# Mutating a nanobody against a bacterial nucleotidyltransferase domain protein

Target, a bacterial nucleotidyltransferase domain-containing protein: MVDATVMSAIRAYLDQVREAGIHVSRAVLFGSHARGQGGPDSDIDLVVIAPEFDPRPDRELVRRLWRVRATSDSRIEPIAAGVRQWEREDGSALLELARREGVEVG

Starting binder, a 116-residue nanobody (VHH): QVQLVESGGGLVQPRGSLRLSCAASGFINYIYSRSWYRQAPGKEREMVSTIIHYVDFENYSDSVKGRFTISRDNAKNTVYLHMNSLKPEDTAVYYCNAKLRFGTPWGQGTQVTVSS

Structure prediction before any mutation:
């Protein structure tokens, strides 16, 4: 069960990402918080899925995710993924972990 | 499995420099990113810098921006934190973390002490 304060932090972060011009379609929490094993110092591992990241995320868009993090919740570790990238199982092994074990959060 | 070993910490004078190393062993092809964190006594652990392997991107916390540089040596499977213009506030245990297919392993930490 994901802690309510973590969910609130994620929702606030995603709102700010959308305000920054990224059309987030889905987000997936994975790692210790998704397993209900996160503590107050645990990273919030979050896949942010948006069409702007297709065919692959570029440096400027990734910087934007990290800049929003700095003004919302510094525990958030964002991972950019394209919509097609997410659907095709293309890309990194970390996205495969998130697909199998993650919790959809937005 | 991937194991992470930090090294390079020590005692330095203010405005001095250090290079920390985070050596990875095991199935390194699965590493997505590496980060440096630090924790001073009585404080929460904080991110210092992250290097992302799938895109050419590095991030730094505001407190170290312009003084610290993260870099990667693929041949040695090692990520470095080059610390310049060190201040007493940089005193902490520095930890390396990796994001990979099978989890998010942490190193044991290396102590950096900047004399005041």
């Amino acid at each position: 069960m994901v802690d309510a304060t973590v969910m609130s932090a994620i929702r606030a972060y995603l709102d700010q990402v959308r305000e920054a011009g990224i059309h987030v379609s889905r987000a997936v929490l994975f790692g210790s918080h998704a397993r209900g094993q996160g503590g107050p110092d645990s990273d919030i591992d979050l896949v942010v899925i948006a069409p702007e990241f297709d065919p692959r995320p570029d440096r400027e868009l990734v910087r934007r995710l990290w800049r929003v993090r700095a003004t919302s919740d510094s525990r958030i570790e964002p991972i950019a993924a394209g919509v097609r990238q997410w659907e095709r199982e293309d890309g990194s092994a970390l996205l495969e972990l998130a697909r199998r074990e993650g919790v959809e959060v937005g | 499995q991937v194991q992470l070993v930090e090294s390079g910490g020590g005692l330095v004078q203010p405005r001095g420099s250090l290079r920390l190393s985070c050596a990875a062993s095991g199935f390194i092809n699965y590493i997505y990113s590496r980060s440096w964190y630090r924790q001073a006594p009585g404080k929460e652990r904080e991110m210092v810098s992250t290097i992302i392997h799938y895109v050419d991107f590095e991030n730094y916390s505001d407190s170290v921006k312009g003084r610290f540089t993260i870099s990667r040596d693929n041949a040695k499977n090692t990520v470095y934190l080059h610390m310049n213009s060190l201040k007493p506030e940089d005193t902490a245990v520095y930890y390396c973390n990796a994001k990979l297919r099978f989890g998010t392993p942490w190193g044991q930490g290396t102590q950096v002490t900047v004399s005041s």

The site took in target helices bearing Arg59, Val62, Arg63, Trp66, Ala93, Leu94, Leu97 and Arg100, strands bearing Asp45, Glu77 and Ile79, and loops bearing Asp41, Asp43, Pro57 and Asp58. It thus offered nonpolar surface alongside both acidic and basic groups.

All structures and binding effects described here were computed, and none was measured. Residues were numbered sequentially along each chain, not by an antibody scheme. Each candidate was built on and compared with the reference, the best design up to that point. The first reference was the starting nanobody, which could not be placed reliably on the target.

## Tyr32Val/Phe57Tyr

Computed binding went down with Tyr32Val/Phe57Tyr. The mutations removed an aromatic ring from CDR1 and added a hydroxyl to one in CDR2. Neither design had a dependable pose, so no contact could account for the decline.

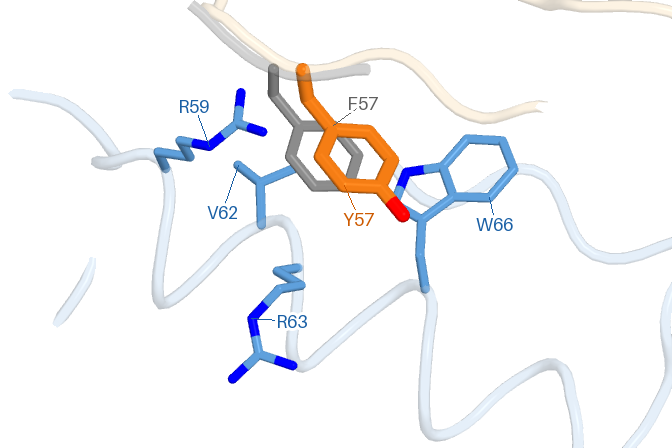
Phe57Tyr near target Arg59, Val62, Arg63 and Trp66, with the old side chain in gray, the new in orange and target residues in blue. In every panel, a dashed line is a polar contact in that particular model; only those that persist from model to model count as bonds in the text.

## Tyr30Ser/Tyr32Trp

Tyr30Ser/Tyr32Trp left computed binding about level, and the reference stayed. One CDR1 tyrosine shrank while the other gained a larger ring system. With placement still uncertain, two neutral changes could not be told from two that cancelled.

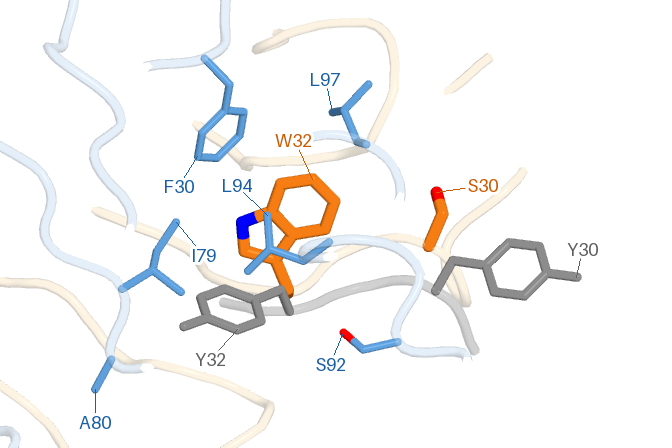
Tyr30Ser and Tyr32Trp with target Phe30, Ile79, Leu94 and Leu97.

## Tyr32Arg/Gly103Asn

The Tyr32Arg/Gly103Asn candidate was inferior by the score. It put a positive charge in CDR1 and replaced a flexible CDR3 glycine with an amide-bearing residue. No trustworthy interface emerged to show which mattered.

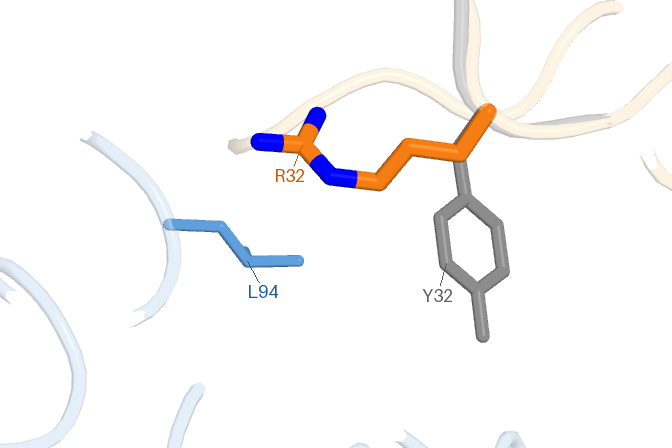
Tyr32Arg beside target Leu94, with the old binder laid onto the new pose.

## Val55Lys/Asp56Asn

With Val55Lys/Asp56Asn, computed binding fell. Both mutations made CDR2 more positive, and the first also removed a compact hydrophobic side chain. The binding mode remained unresolved, leaving the cause open.

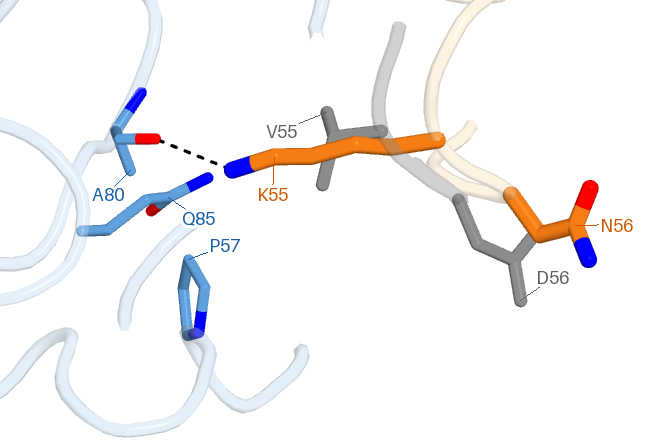
Val55Lys and Asp56Asn with target Pro57, Ala80 and Gln85, the old binder laid onto the new pose.

## Ile52Trp/Asp56Tyr

Ile52Trp/Asp56Tyr also lowered computed binding. Large aromatics can bury much surface when there is room for them, but adding two to CDR2 did not settle the nanobody on the target.

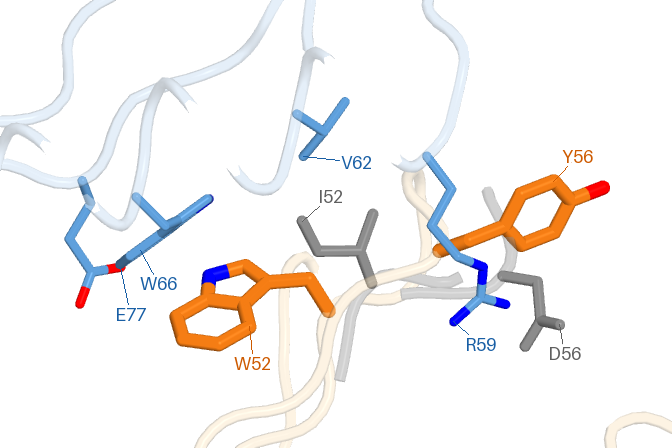
Ile52Trp and Asp56Tyr with target Arg59, Val62, Trp66 and Glu77.

## Phe57Leu/Asn59Ser

By the score, Phe57Leu/Asn59Ser was inferior to the reference. Both CDR2 side chains became smaller, one staying hydrophobic and the other polar. There were no reliable contacts to compare.

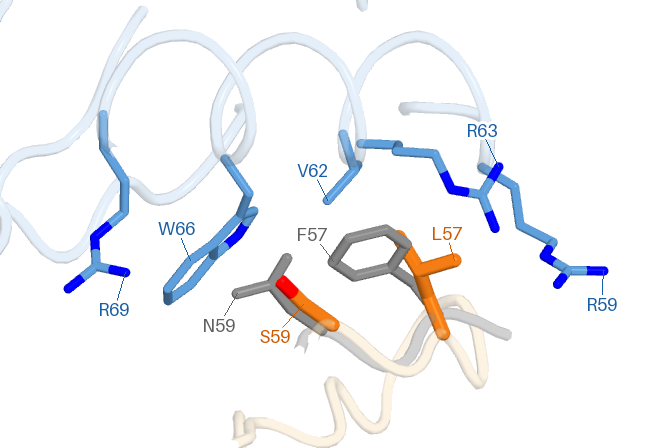
Phe57Leu and Asn59Ser with target Arg59, Val62, Arg63, Trp66 and Arg69.

## Thr50Val/Ile52Phe

Computed binding dropped for Thr50Val/Ile52Phe, which swapped a hydroxyl for a methyl and enlarged a nearby CDR2 side chain. The pose stayed uncertain. Both candidates with an aromatic at binder position 52 had now lost ground, though each carried a second mutation.

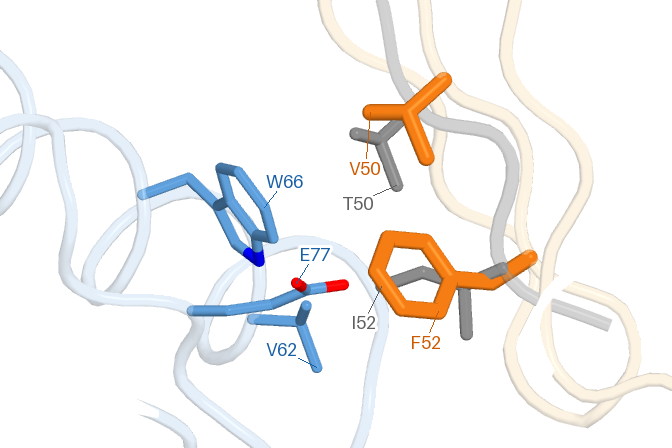
Thr50Val and Ile52Phe with target Val62, Trp66 and Glu77.

## Phe57Glu/Asn97Met

Phe57Glu/Asn97Met was inferior by the score, again without a credible pose. It made CDR2 more acidic and the base of CDR3 more hydrophobic. Tyrosine, leucine and glutamate had each accompanied a decline at binder position 57, suggesting without proving that phenylalanine suited it.

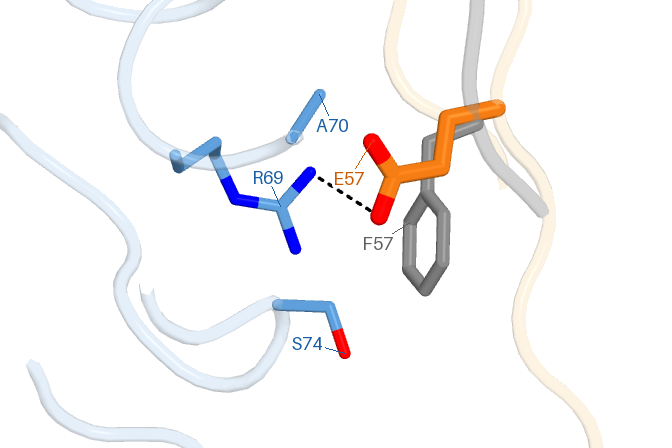
Phe57Glu with target Arg69, Ala70 and Ser74, the old binder laid onto the new pose.

## Leu100Ala/Phe102Tyr

Computed binding went up with Leu100Ala/Phe102Tyr, and this candidate became the reference. The nanobody now had a defined pose, in which its Ala100 grazed target Leu94 and its Tyr102 grazed target Arg100. Such light contacts hardly explained the gain. The pair may have helped CDR3 adopt a shape that fitted, but neither mutation was tested alone.

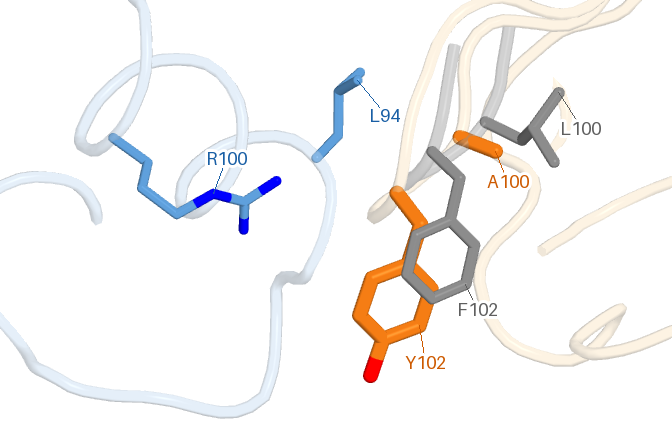
Leu100Ala and Phe102Tyr with target Leu94 and Arg100.

## Arg101Lys/Thr104Asp

Arg101Lys/Thr104Asp sent computed binding sharply down. In the reference's CDR3, Arg101 lay against target Ala93 and formed a salt bridge with target Glu96, while Thr104 brushed target Phe30 and Asp45. The candidate had no reliable pose. Lysine kept the charge but not arginine's reach or geometry, and the new aspartate may have been repelled by target Asp45.

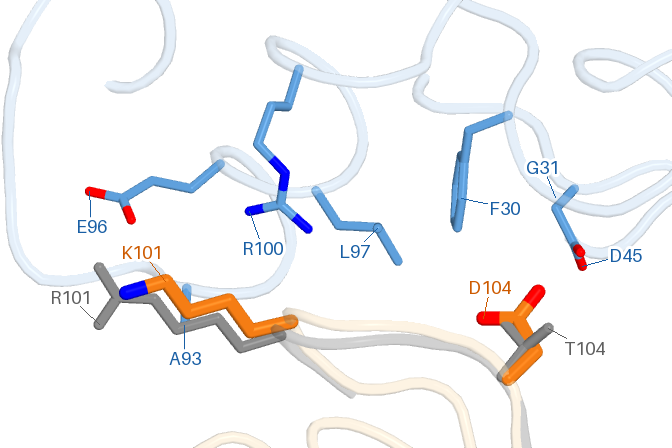
Arg101Lys and Thr104Asp with target Phe30, Asp45, Ala93 and Glu96, the variant laid onto the earlier design's pose.

## Tyr54Ser/Arg101Leu

The Tyr54Ser/Arg101Leu candidate was inferior by the score. Binder Tyr54 had rested on target Pro57 and Ile79 and hydrogen-bonded to the backbone of target Ala80. Serine was much shorter, and leucine could not replace the salt bridge from binder Arg101. The pose became uncertain, perhaps because this reference could not spare both attachments at once.

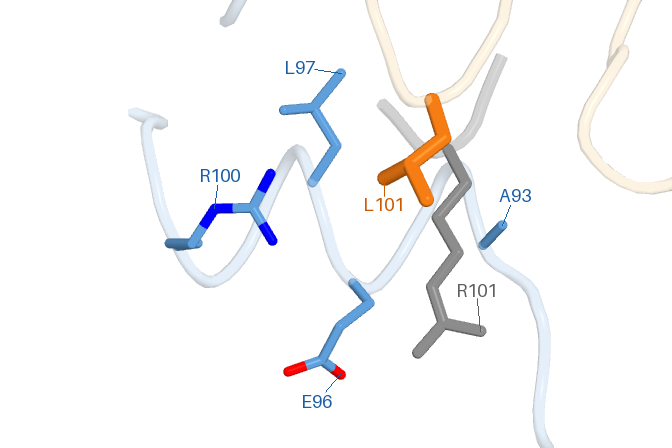
Arg101Leu with target Ala93, Glu96, Leu97 and Arg100.

## Glu58Lys/Gly103Ser

Computed binding fell steeply with Glu58Lys/Gly103Ser, and the defined pose was lost. Binder Glu58 had only skimmed target Arg59, and binder Gly103 target Leu97. Reversing the charge beside an arginine could have introduced repulsion, although the serine's share was unknown.

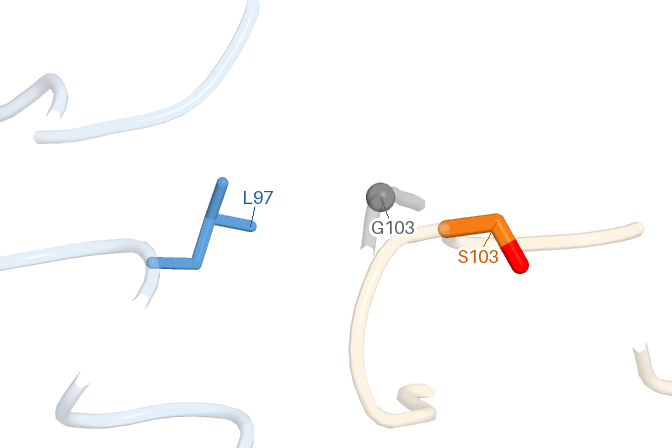
Gly103Ser beside target Leu97.

## Tyr32Arg/Gly103Pro

Tyr32Arg/Gly103Pro was far inferior by the score and could not be placed with confidence. Binder Tyr32 had packed against target Leu94 and hydrogen-bonded to the backbone of target Ala93 and Leu94, a role that a flexible, charged arginine probably filled poorly. Proline may also have constrained CDR3 where it passed target Leu97.

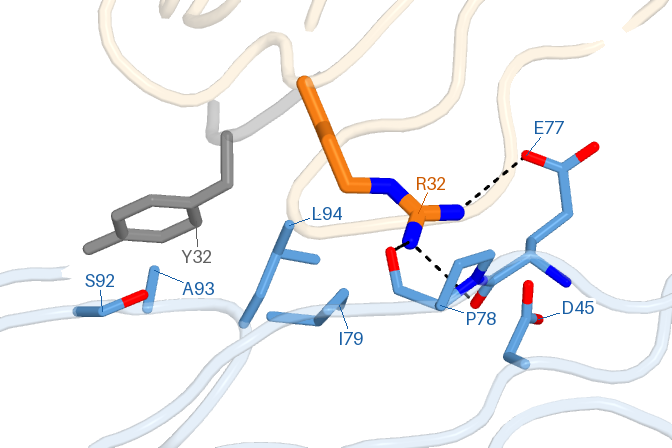
Tyr32Arg with target Asp45, Glu77, Ile79, Ala93 and Leu94.

## Tyr32Val/Ser35Asn

For Tyr32Val/Ser35Asn, computed binding went down. Valine lacked both the ring and the hydroxyl of binder Tyr32, while asparagine enlarged a CDR1 residue that had just reached target Glu77. No stable placement survived. Across the candidates, only tryptophan had replaced Tyr32 without a decline, hinting that an aromatic ring mattered there.

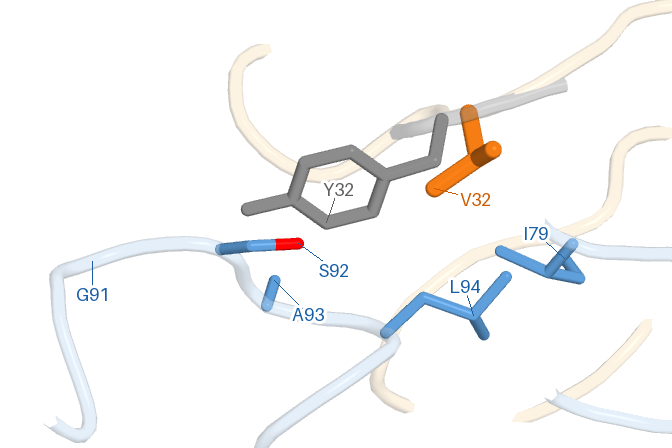
Tyr32Val with target Ile79, Ser92, Ala93 and Leu94.

## Arg34Tyr/Gly103His

Arg34Tyr/Gly103His raised computed binding and was carried forward. Binder position 34, in CDR1, made no persistent target contact with either residue, and His103 touched target Leu97 as lightly as glycine had. Elsewhere, binder Ile52 lost its packing on target Trp66, binder Tyr54 its hydrogen bond to target Ala80, and binder Lys99 its salt bridge to target Asp43. The contacts did not explain the improvement, but glycine was evidently not required at 103.

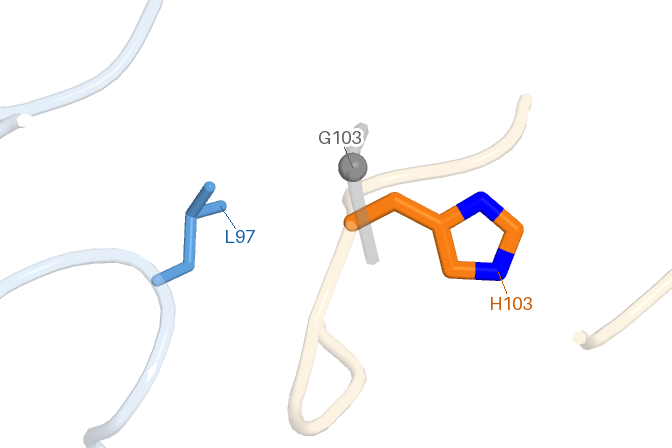
Gly103His beside target Leu97.

## Asn29Ser/Arg101Gly

A large fall in computed binding followed Asn29Ser/Arg101Gly. Binder position 29, in CDR1, had no lasting target contact before or after. Binder Arg101 had packed on target Ala93 and Glu96 and shared a backbone hydrogen bond with target Leu97, whereas glycine merely brushed Leu97.

The pose shifted. Binder Ile52 regained target Trp66 and binder Glu58 formed a salt bridge with target Arg59, but framework Tyr37 lost target Asp43 and Glu77, and framework Glu44 lost target Asp41. This retreat from the acidic patch may have contributed to the fall.

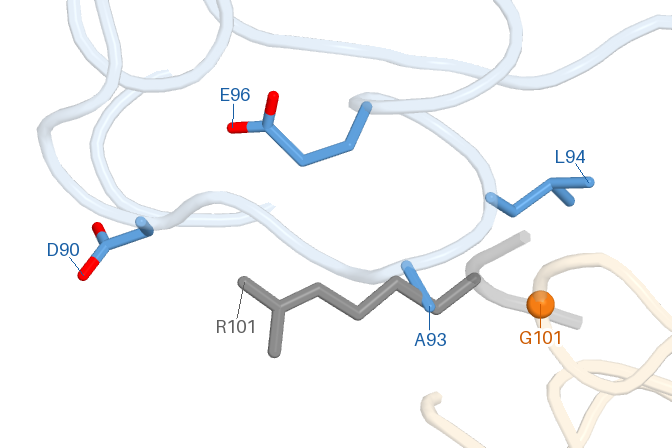
Arg101Gly with target Asp90, Ala93, Leu94 and Glu96.

## Ile28Thr/Tyr54Ser

The Ile28Thr/Tyr54Ser candidate was superior by the score and became the reference. Neither position, in CDR1 and CDR2 respectively, held a consistent target contact before or after, so Tyr54 no longer had its earlier role to lose. New packing appeared between binder Met47 and target Arg69, binder Phe57 and target Arg59, and binder Tyr102 and target Arg100. The smaller, polar side chains may have helped indirectly, by letting the nanobody seat more closely.

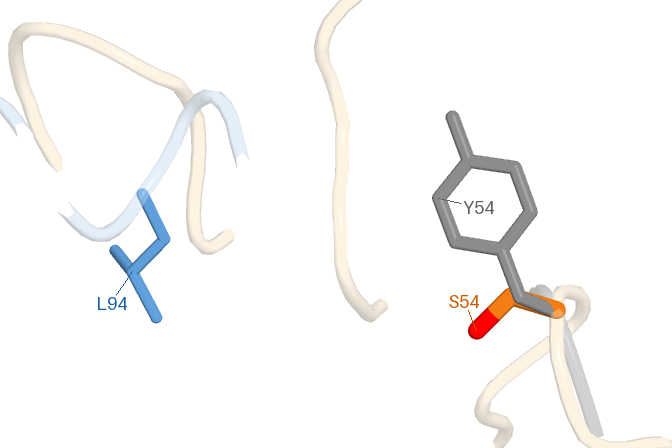
Tyr54Ser with target Leu94.

## His53Leu/Arg101Gly

Computed binding rose with His53Leu/Arg101Gly, making it the new reference. Binder position 53, in CDR2, made no regular target contact with either residue. At 101, arginine's packing and backbone hydrogen bond gave way to faint contacts with target Ala93, Leu94, Leu97 and Arg100. Binder Ile52 gained packing on target Trp66, while binder Tyr37 lost its hydrogen bond to target Glu77 and binder Met47 left target Arg69 and Glu77.

These exchanges gave no clear reason for the gain. Arg101Gly had now appeared in both a steep loss and an improvement, so its effect probably depended on the accompanying mutations.

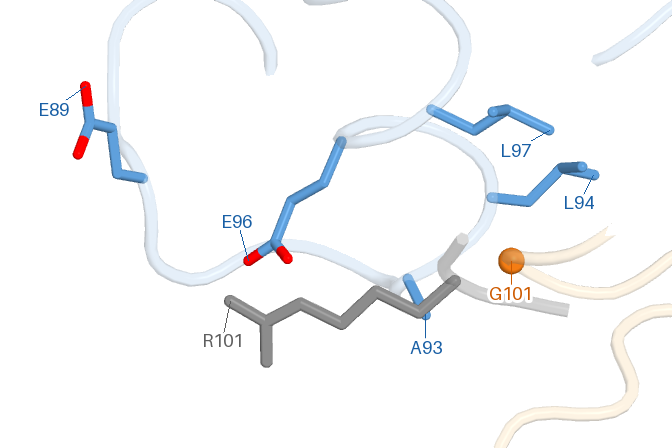
Arg101Gly with target Ala93, Leu94, Glu96 and Leu97.

## Ile52Leu/Val55Leu

Ile52Leu/Val55Leu was markedly inferior by the score and had no dependable pose. In CDR2, Ile52 had packed on target Trp66, and Val55 on target Asp58, Arg59 and Val62. Leucine preserved hydrophobicity but moved the branch point at both positions and added bulk at 55. Shape therefore seemed to matter at one or both.

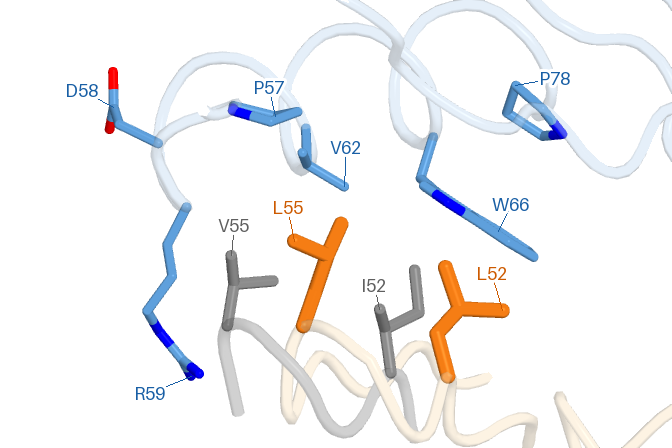
Ile52Leu and Val55Leu with target Asp58, Arg59, Val62 and Trp66.

## The final design and what the target favored

The best design overall was the His53Leu/Arg101Gly candidate, which also carried Leu100Ala/Phe102Tyr, Arg34Tyr/Gly103His and Ile28Thr/Tyr54Ser. Its computed binding was far above that of the start, and its interface was predicted with confidence.

Final sequence: QVQLVESGGGLVQPRGSLRLSCAASGFTNYIYSYSWYRQAPGKEREMVSTIILSVDFENYSDSVKGRFTISRDNAKNTVYLHMNSLKPEDTAVYYCNAKAGYHTPWGQGTQVTVSS

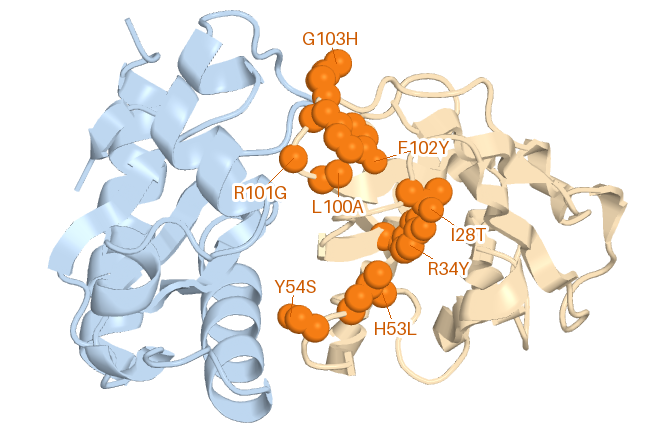
The whole final complex, with the target in pale blue, the binder in pale orange and side chains that differ from the start as orange spheres.

The main final contacts all came from residues already in the starting nanobody, suggesting that the retained mutations helped present them. The predictions favored three groups of contacts.

Around target Trp66, they favored close-fitting, uncharged side chains. Binder Met47, Thr50, Ile52, Phe57 and Asn59 all packed on that ring. Phe57 also covered target Arg59, Val62 and Arg63, with Val55 alongside on target Asp58, Arg59 and Val62.

Near target Leu94, they favored CDR1 aromatics. Binder Tyr32 packed on target Ile79 and Leu94, and binder Tyr30, less clearly needed, on target Ala93.

At the acidic patch, they favored a positive charge and hydrogen-bonding groups. Binder Lys99 formed salt bridges with target Asp43, Asp45 and Glu77, framework Tyr37 hydrogen-bonded to target Asp43, and framework Arg45 made a backbone hydrogen bond with target Asp41. Binder Glu44 sat close to that same Asp41 despite their like charges. None of these four binder residues was varied.

Because mutations came in pairs, the cautions remained inferences. The predictions argued against replacing binder Ile52, Val55 or Phe57, even conservatively, and against a nonaromatic residue at 32. They also disfavored lysine at 58, near target Arg59, and aspartate at 104, near target Asp45.